Designing an antibody against a DUF2283 protein

An arginine reaches from a loop of our target, a DUF2283 domain-containing protein from Flavobacterium, to meet aspartates on the light chain of an antibody Fv. Nearby, an acidic helix faces the heavy chain. Nothing here is measured in a lab: structures and outcomes alike are computed predictions.

Target: MEKITYDGMRNFILENELTDSVAISLHPDSFDDLVMDYLDVNGNQIERPFEILGIEILQDFSGAVEKDKVNLLDAVK

Starting antibody: VH: QITLKESGPTLVKPTQTLTLTCTVSGFSLTGYVVNWIRQPPGKALEWLGVIFHEGSTYYNAAFMSRLTITKDNSKNQVVLTMNNMDPVDTATYYCARDSRLGQFTLFDYWGQGTLVTVSS VL: DIQMTQSPSSLSASVGDRVTITCKASQDINEFLAWYQQKPGKAPKLLIYDGDIRFTGVPDRFSGSGYGTDFTFTISSLQPEDIATYFCQQDYTLRPTFGQGTKLEIK

A model of the two together, with the target as the first chain:
């Protein structure tokens, strides 16, 4: 429903008390939306790994994650 | 078979506007992201910009005042427009697909390139 | 603006030789470096990404290593078809930047 935004992602991470034991996987379109919003809000270049509050943000190319949905992965290594 | 092909004029006069069209086949512009890169003779490649899935653009700051990238998903086309061309803009222009291997930009398929000469 | 500096700018080697090319980043880019092969008059082809991972279909004579600022590309046994320019690209930031390239010739 809601387009994924930088503030929305920060709130999601804080509200669910996520730690760097997980990574967040997004539909490629939602990943792009988040990157563009991050740049609009922060004005900074984005560096790899792309993280928000220490949580790595990844793209799902398998088709398993729907647009504007969030999937959690174990951050092994 | 995945292909990209750049088309447009090969000779442009100083101050004129360059328009190049990248026509893609074998993949969808709703699923993959296309970038424009150029290579001046004898120099390193220079990234120009990208158009994302939903049509947002991100441009190299050195070119952003003269550069527009658009696309038409139904025609499988990505269009580069660069205003106020100068002889220093002479280069081979490529469109390239994001590989989807990393989080940012790696290019797995490139067009053959088109040499654009800017001269009187 | 991350500058990528390659060396050497050109080299000449014999079939069967081990060839090594280096790429230095102006700042720490972790492992996020790619290597491309560009044959004369052709588009670049991706060979190595994330420092040491071979792209699909790339022969295992091509390899990469490095972390931080100093990266190495190696051809373990040079073949005649490997005549090309090789260049690196950082994928550490959204704006990619490229090395000038190393022209490889066969003696």
């Amino acid at each position: 429903m809601e387009k994924i935004t930088y503030d929305g992602m920060r709130n999601f991470i804080l509200e669910n008390e996520l730690t760097d034991s997980v990574a967040i996987s997004l539909h490629p379109d939602s990943f792009d939306d988040l990157v563009m919003d991050y740049l609009d809000v922060n004005g900074n270049q984005i560096e790899r790994p792309f993280e928000i509050l220490g949580i790595e943000i990844l793209q799902d190319f398998s088709g398993a994650v729907e647009k504007d949905k969030v999937n959690l992965l174990d951050a092994v290594k | 078979q995945i292909t990209l092909k750049e088309s447009g004029p090969t000779l442009v006069k100083p101050t004129q506007t360059l328009t190049l069209t990248c026509t893609v086949s074998g993949f969808s512009l709703t699923g993959y992201v296309v970038n424009w890169i150029r290579q001046p003779p004898g120099k390193a490649l220079e990234w120009l910009g990208v158009i994302f899935h939903e049509g947002s653009t991100y441009y190299n700051a050195a070119f952003m005042s003269r550069l527009t990238i658009t696309k038409d998903n139904s025609k499988n086309q990505v269009v580069l427009t660069m205003n106020n061309m100068d002889p220093v803009d002479t280069a081979t222009y490529y469109c390239a697909r994001d590989s989807r291997l990393g989080q940012f930009t790696l290019f797995d398929y490139w067009g053959q390139g088109t040499l654009v000469t800017v001269s009187s | 603006d991350i500058q990528m500096t390659q060396s050497p700018s050109s080299l000449s080697a014999s079939v069967g030789d081990r060839v090594t090319i280096t790429c230095k980043a102006s700042q720490d880019i972790n492992e996020f470096l790619a290597w491309y092969q560009q044959k004369p008059g052709k588009a670049p082809k991706l060979l190595i990404y994330d420092g040491d991972i071979r792209f699909t279909g790339v022969p295992d004579r091509f390899s990469g290593s490095g972390y931080g600022t100093d990266f190495t590309f190696t051809i373990s046994s040079l073949q005649p078809e490997d005549i090309a320019t090789y260049f690196c690209q950082q994928d550490y930031t959204l704006r990619p930047t490229f090395g000038q390239g190393t022209k490889l010739e066969i003696k």

H: and L: mark the antibody's heavy and light chains, each numbered sequentially; target residues, such as that arginine, R48, have no prefix. Every step modifies the reference, the best design so far, and its changes are kept only if they improve on it.

1. Does H:F52R/H:T57M/H:R100Y/L:L94Y retain less predicted affinity than the starting reference? Yes, it retains less. H:F52 originally rests against D32 and M36, and H:R100 against F61. Losing that packing may matter, but the variant cannot be placed reliably, so its contacts are unknown.

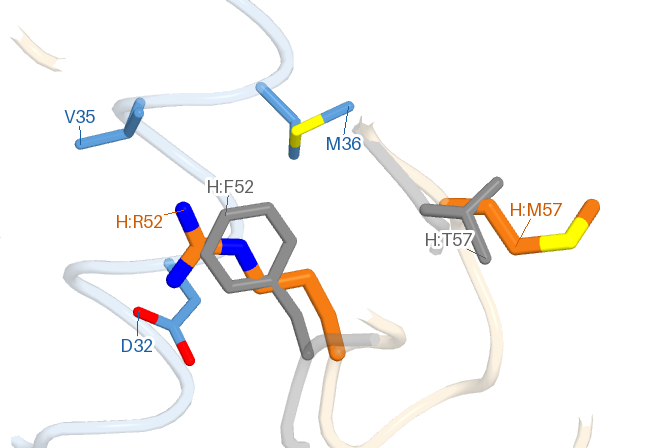
H:F52R/H:T57M overlaid on the earlier pose, with old side chains gray, new ones orange, and target residues D32, V35 and M36 blue. Here and below, any dashes link polar atoms that lie close in one sampled model; some don't hold up in repeat predictions, and the text doesn't count them.

2. Does H:H53I/L:D91Q hold the target more tightly? Seemingly not; its modelled grip loosens. Isoleucine cannot reproduce histidine's hydrogen bonds to D29 and D32, nor glutamine the salt bridge to R48. With no dependable pose, either loss is a plausible cause.

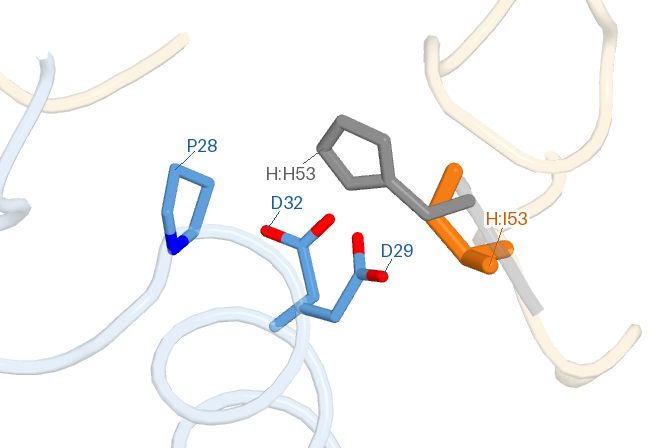
H:H53I beside P28, D29 and D32.

3. Is H:F52P/H:T57V/H:F104Y/L:T93S an upgrade for binding? No, it's a predicted downgrade. Proline removes the aromatic ring lying against D32 and M36, while tyrosine adds a hydroxyl where H:F104 meets I46, E47, R48 and F50. The new arrangement is uncertain, and we cannot single out a culprit.

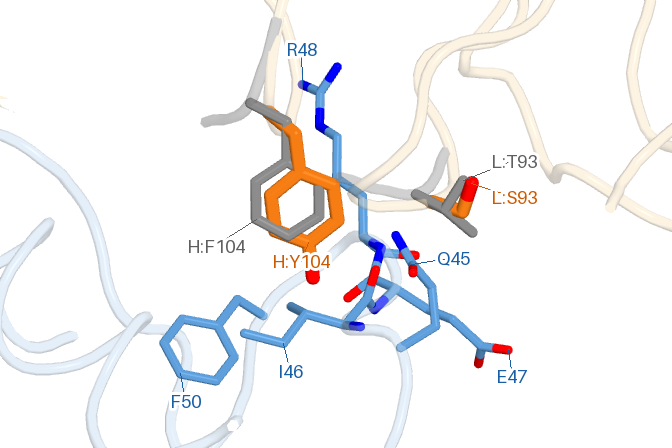
H:F104Y/L:T93S overlaid on the earlier pose, near Q45, I46 and F50.

4. Would you expect L:F32G/L:D50L/L:T93E to strengthen, weaken or preserve binding? It weakens it, by this estimate. No clear pose emerges, but glycine lacks the ring that covers R48 and P49, and leucine lacks the charge that pairs with R48. That arginine is probably left poorly supported.

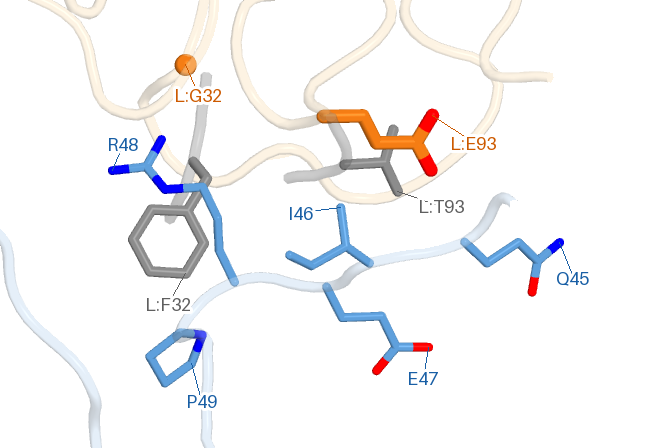
L:T93E/L:F32G beside Q45, R48 and P49.

5. Does H:Y58Q/H:R100S/L:D50Y retain less affinity than the reference? Yes, the prediction is lower. The original residues touch L39, F61 and R48 respectively. Giving up the L:D50 salt bridge again may contribute, though where the replacements sit is unresolved.

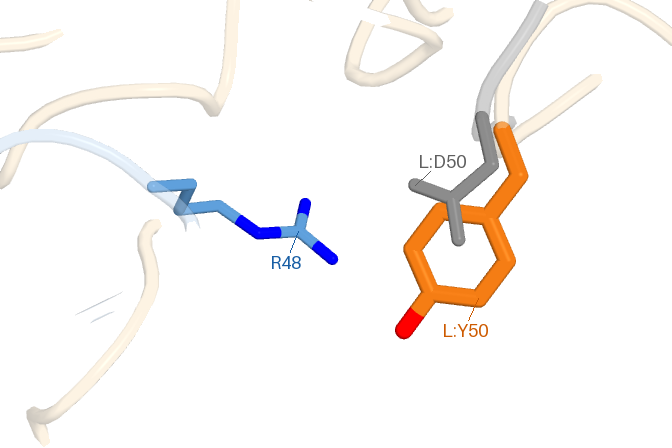
L:D50Y overlaid on the earlier pose, near R48.

6. Does H:H53R/H:R100E hold on more tightly? Seemingly yes, by a large predicted margin, and it becomes the reference. Where histidine hydrogen-bonds to D29 and D32, H:R53 forms a salt bridge with D32 and hydrogen bonds to Q59 and the P28 backbone. H:E100 still leans on F61. A long cation seems to suit this acidic helix, although the changes are not tested separately.

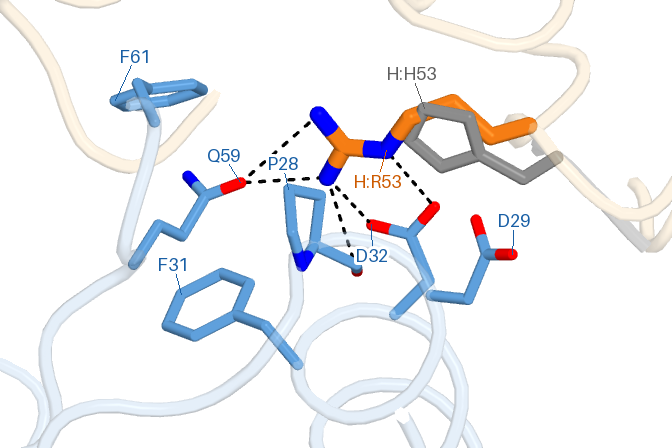
H:H53R among P28, D29, D32 and Q59.

7. Is H:R53G/H:Y58F/L:N30E/L:D50S an upgrade over the reference? No, it's a large computed downgrade, with no trustworthy pose. Glycine erases the side chain that pairs with D32, and serine gives up a salt bridge to R48. Both charged anchors probably suffer.

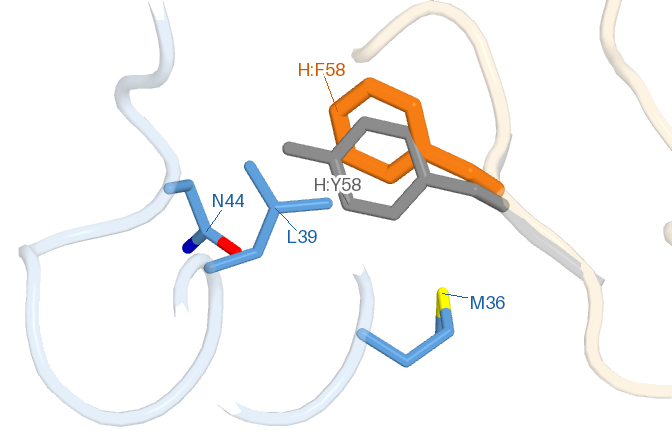
H:Y58F overlaid on the earlier pose, near M36, L39 and N44.

8. What is your estimate for H:Y58H/L:N30L: stronger, weaker or unchanged binding? Much weaker, by prediction. Histidine keeps tyrosine's contact with L39 but loses N44, and leucine loses asparagine's faint touch on R48 and P49. Elsewhere, H:R53 loses its bond to the P28 backbone and L:L94 leaves L39, suggesting a wider shift.

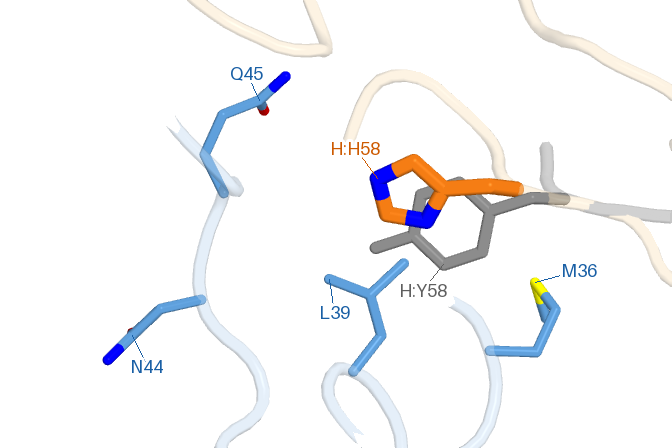
H:Y58H beside L39 and N44.

9. Does H:F104H/L:Y92F retain less affinity? Yes, far less is predicted. Histidine brings polarity to a position beside V35, I46 and F50, and phenylalanine lacks the hydroxyl L:Y92 can offer E47. Either could hurt, but the variant's placement is too uncertain to tell.

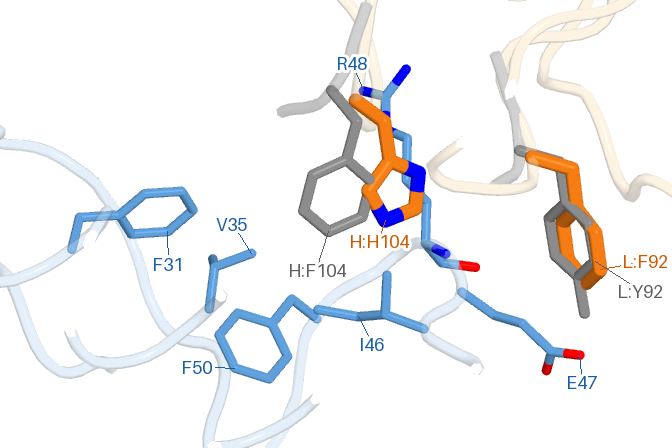
H:F104H/L:Y92F overlaid on the earlier pose, near I46, E47, R48 and F50.

10. Does H:S56D/H:Y58H/H:D98L/L:Y92K grip more tightly? Seemingly yes; predicted binding improves, and all four changes carry forward. L:K92 trades tyrosine's hydrogen bond to E47 for one to the R48 backbone. H:H58 now reaches both L39 and N44, and H:Q103 gains F31. H:D56 stays against M36 despite the like charge of nearby D33, while H:L98 has no steady target contact. No single change can claim the gain.

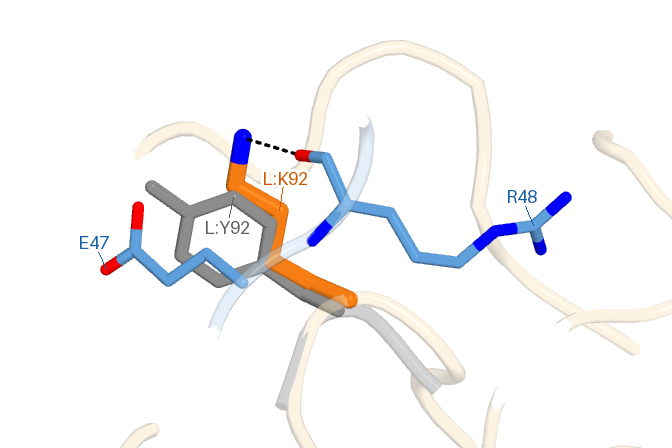
L:Y92K beside E47 and R48.

11. Is H:E54H/H:F104D an upgrade? No, it's a steep predicted downgrade. Histidine exchanges a salt bridge with K67 for a hydrogen bond to D33. Aspartate abandons phenylalanine's packing along the target loop and only grazes R48, while neighboring H:Q103 rearranges. Placing a charge by I46 and F50 is a likely cost.

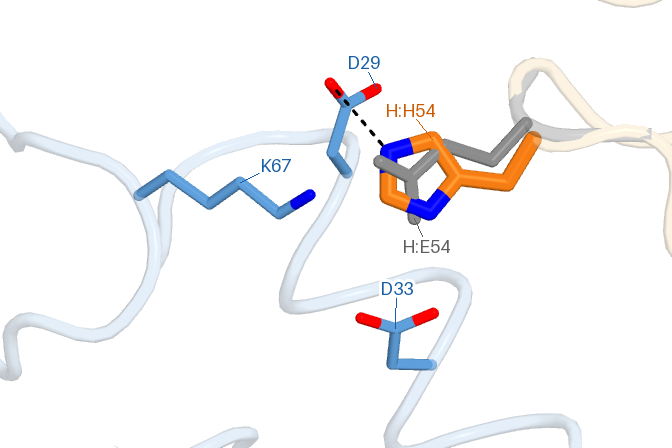
H:E54H among D29, D33 and K67.

12. Should H:F104L/H:T105S/L:P96A strengthen, weaken or preserve binding? It strengthens it, by this estimate, and becomes the reference. Leucine keeps I46, E47 and R48 while releasing F50, and H:F52 gains V35. The other changed positions make no lasting target contact before or after. Perhaps the loops settle better, but the contacts alone do not explain the gain.

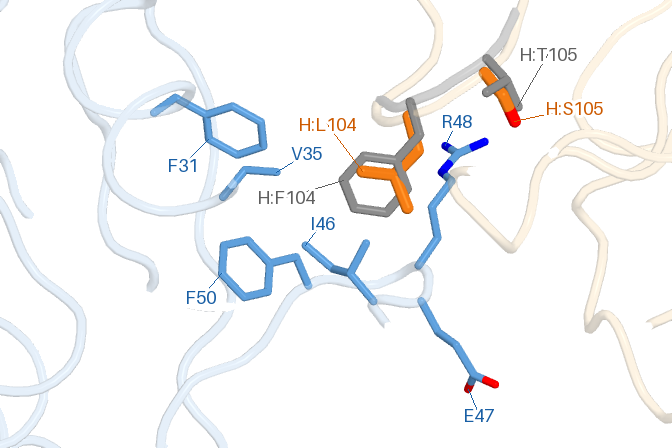
H:F104L/H:T105S with V35, I46, R48 and F50.

13. Does H:R53H/H:D56S retain less affinity than the reference? Yes, it is computed to retain less. Histidine still hydrogen-bonds to D32, but the salt bridge and the bonds to Q59 and the P28 backbone disappear. Serine keeps the M36 contact, so losing arginine is the likelier cause.

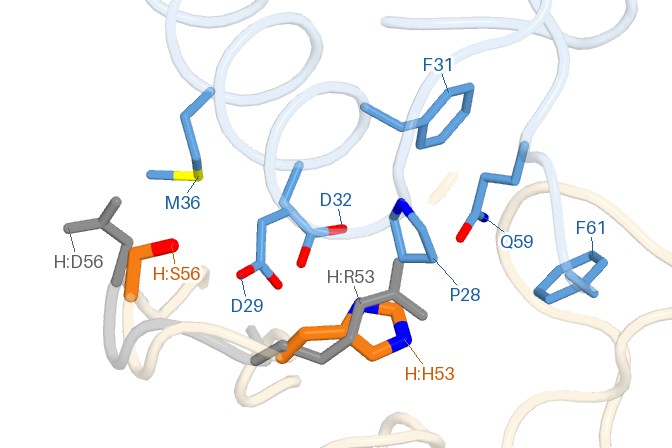
H:R53H/H:D56S with P28, D32, M36 and Q59.

14. Does H:T30Y/H:R53K/L:D91Q hold the target more tightly? Seemingly not; its modelled grip loosens sharply. Lysine preserves the D32 salt bridge but misses arginine's hydrogen bonds to P28 and Q59, suggesting that charge alone is insufficient. However, L:Q91 also forfeits a salt bridge to R48, and H:Y30 loses a glancing contact with D29.

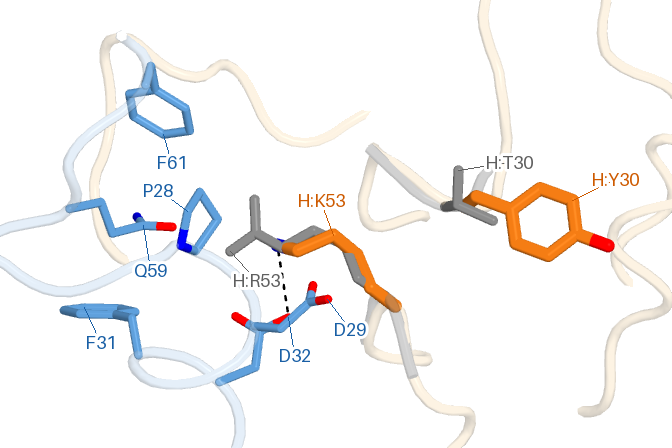
H:R53K/H:T30Y with P28, D29, D32 and Q59.

15. Is H:F52T/H:G102Q an upgrade for binding? No, it's a predicted downgrade. Threonine keeps D32 and M36 but falls short of V35, and glutamine, like glycine, only brushes R48. H:Q103 also loses its hydrogen bonds to the F50 and I57 backbones, perhaps because the neighboring glycine helps shape that loop.

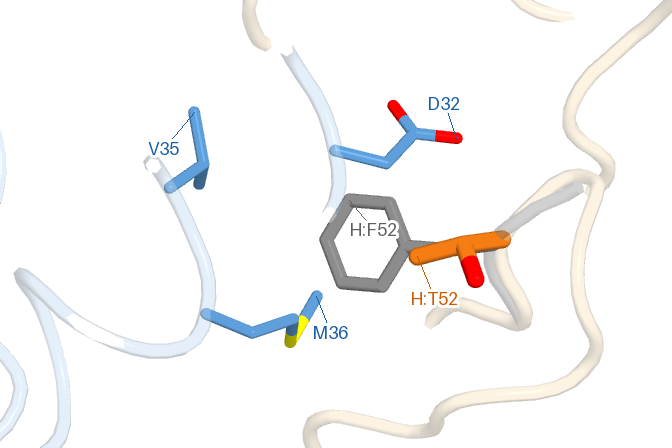
H:F52T beside D32, V35 and M36.

16. What would you estimate for H:E54K/L:D91Q: a gain, a loss or neither? Predicted binding is about preserved, so the reference stays. Lysine replaces an acid close to D29 and D33, pairing with D33 instead of K67, while glutamine loses the R48 salt bridge. The effects may cancel, or both may be small.

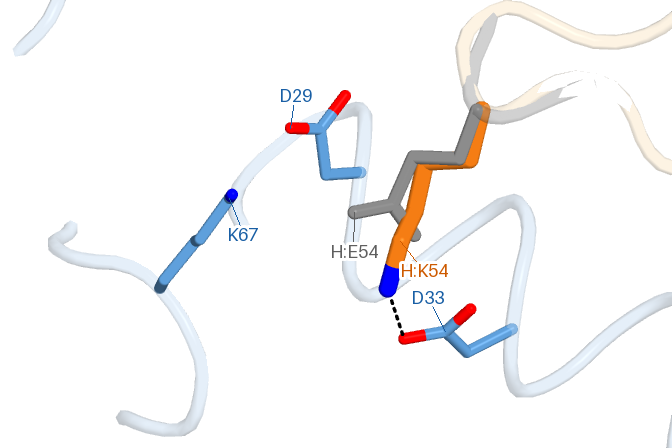
H:E54K among D29, D33 and K67.

17. Does H:E100M/L:K92W retain less affinity? Yes, much less, by prediction. In the reference, H:E100 lies against F61 and L:K92 forms a salt bridge with E47. Bulky, neutral tryptophan cannot replace that pairing, but without a reliable pose the explanation remains tentative.

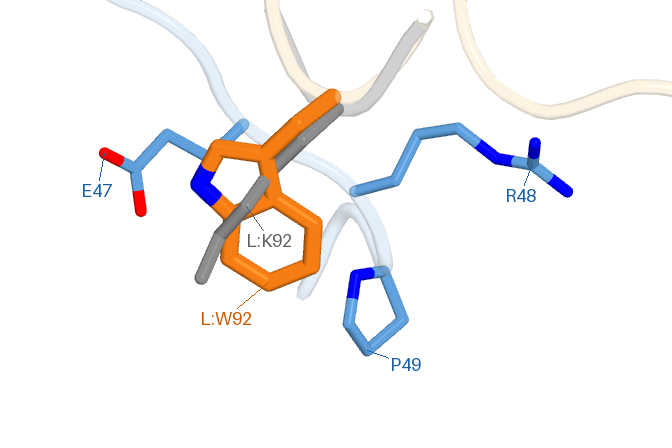
L:K92W overlaid on the earlier pose, near E47, R48 and P49.

18. Does H:H58Y/H:E100P/H:L104W/L:A96P hold on more tightly? Seemingly not; its computed grip is far looser. Tryptophan reaches beyond leucine to F31, V35 and F50, yet H:F52 loses V35, H:Q103 loses F31 and H:R53 loses its P28 hydrogen bond. H:Y58 drops N44, H:P100 keeps F61, and L:P96 has no steady contact. The large ring may crowd its neighbors, or the prolines may distort the loops.

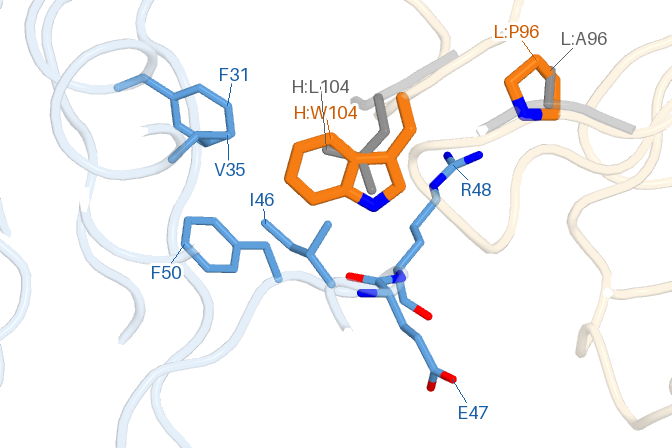
H:L104W/L:A96P with F31, V35, I46 and F50.

The best design is therefore that of step 12, predicted to bind far better than the start. It carries H:H53R/H:S56D/H:Y58H/H:D98L/H:R100E/H:F104L/H:T105S/L:Y92K/L:P96A.

Final antibody: VH: QITLKESGPTLVKPTQTLTLTCTVSGFSLTGYVVNWIRQPPGKALEWLGVIFREGDTHYNAAFMSRLTITKDNSKNQVVLTMNNMDPVDTATYYCARLSELGQLSLFDYWGQGTLVTVSS VL: DIQMTQSPSSLSASVGDRVTITCKASQDINEFLAWYQQKPGKAPKLLIYDGDIRFTGVPDRFSGSGYGTDFTFTISSLQPEDIATYFCQQDKTLRATFGQGTKLEIK

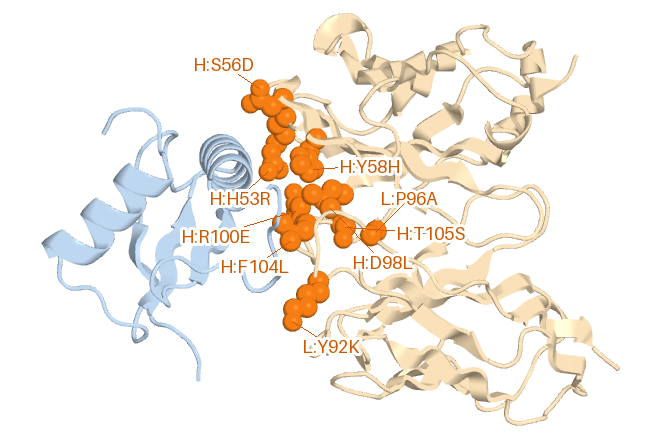
The final complex, with the target pale blue, the antibody pale orange and side chains that differ from the start as orange spheres.

So what does this target want? At the helix, the predictions favor arginine at H:53, pairing with D32 while reaching P28 and Q59. Phenylalanine at H:52 covers V35 and M36, and a ring at H:58 spans L39 and N44. At the loop, they favor surrounding R48 with aromatic L:F32 and acidic L:D50 and L:D91, though the last can be given up alongside H:E54K. The favored combination also has lysine at L:92 beside E47, glutamate at H:100 against F61, H:Q103 bonding to target backbone, and a moderately sized hydrophobic residue at H:104.

The predictions disfavor variants that shorten H:R53, replace H:F52 or L:D50, or put a polar or very bulky side chain at H:104. Since every step combines changes, each of these preferences is an inference.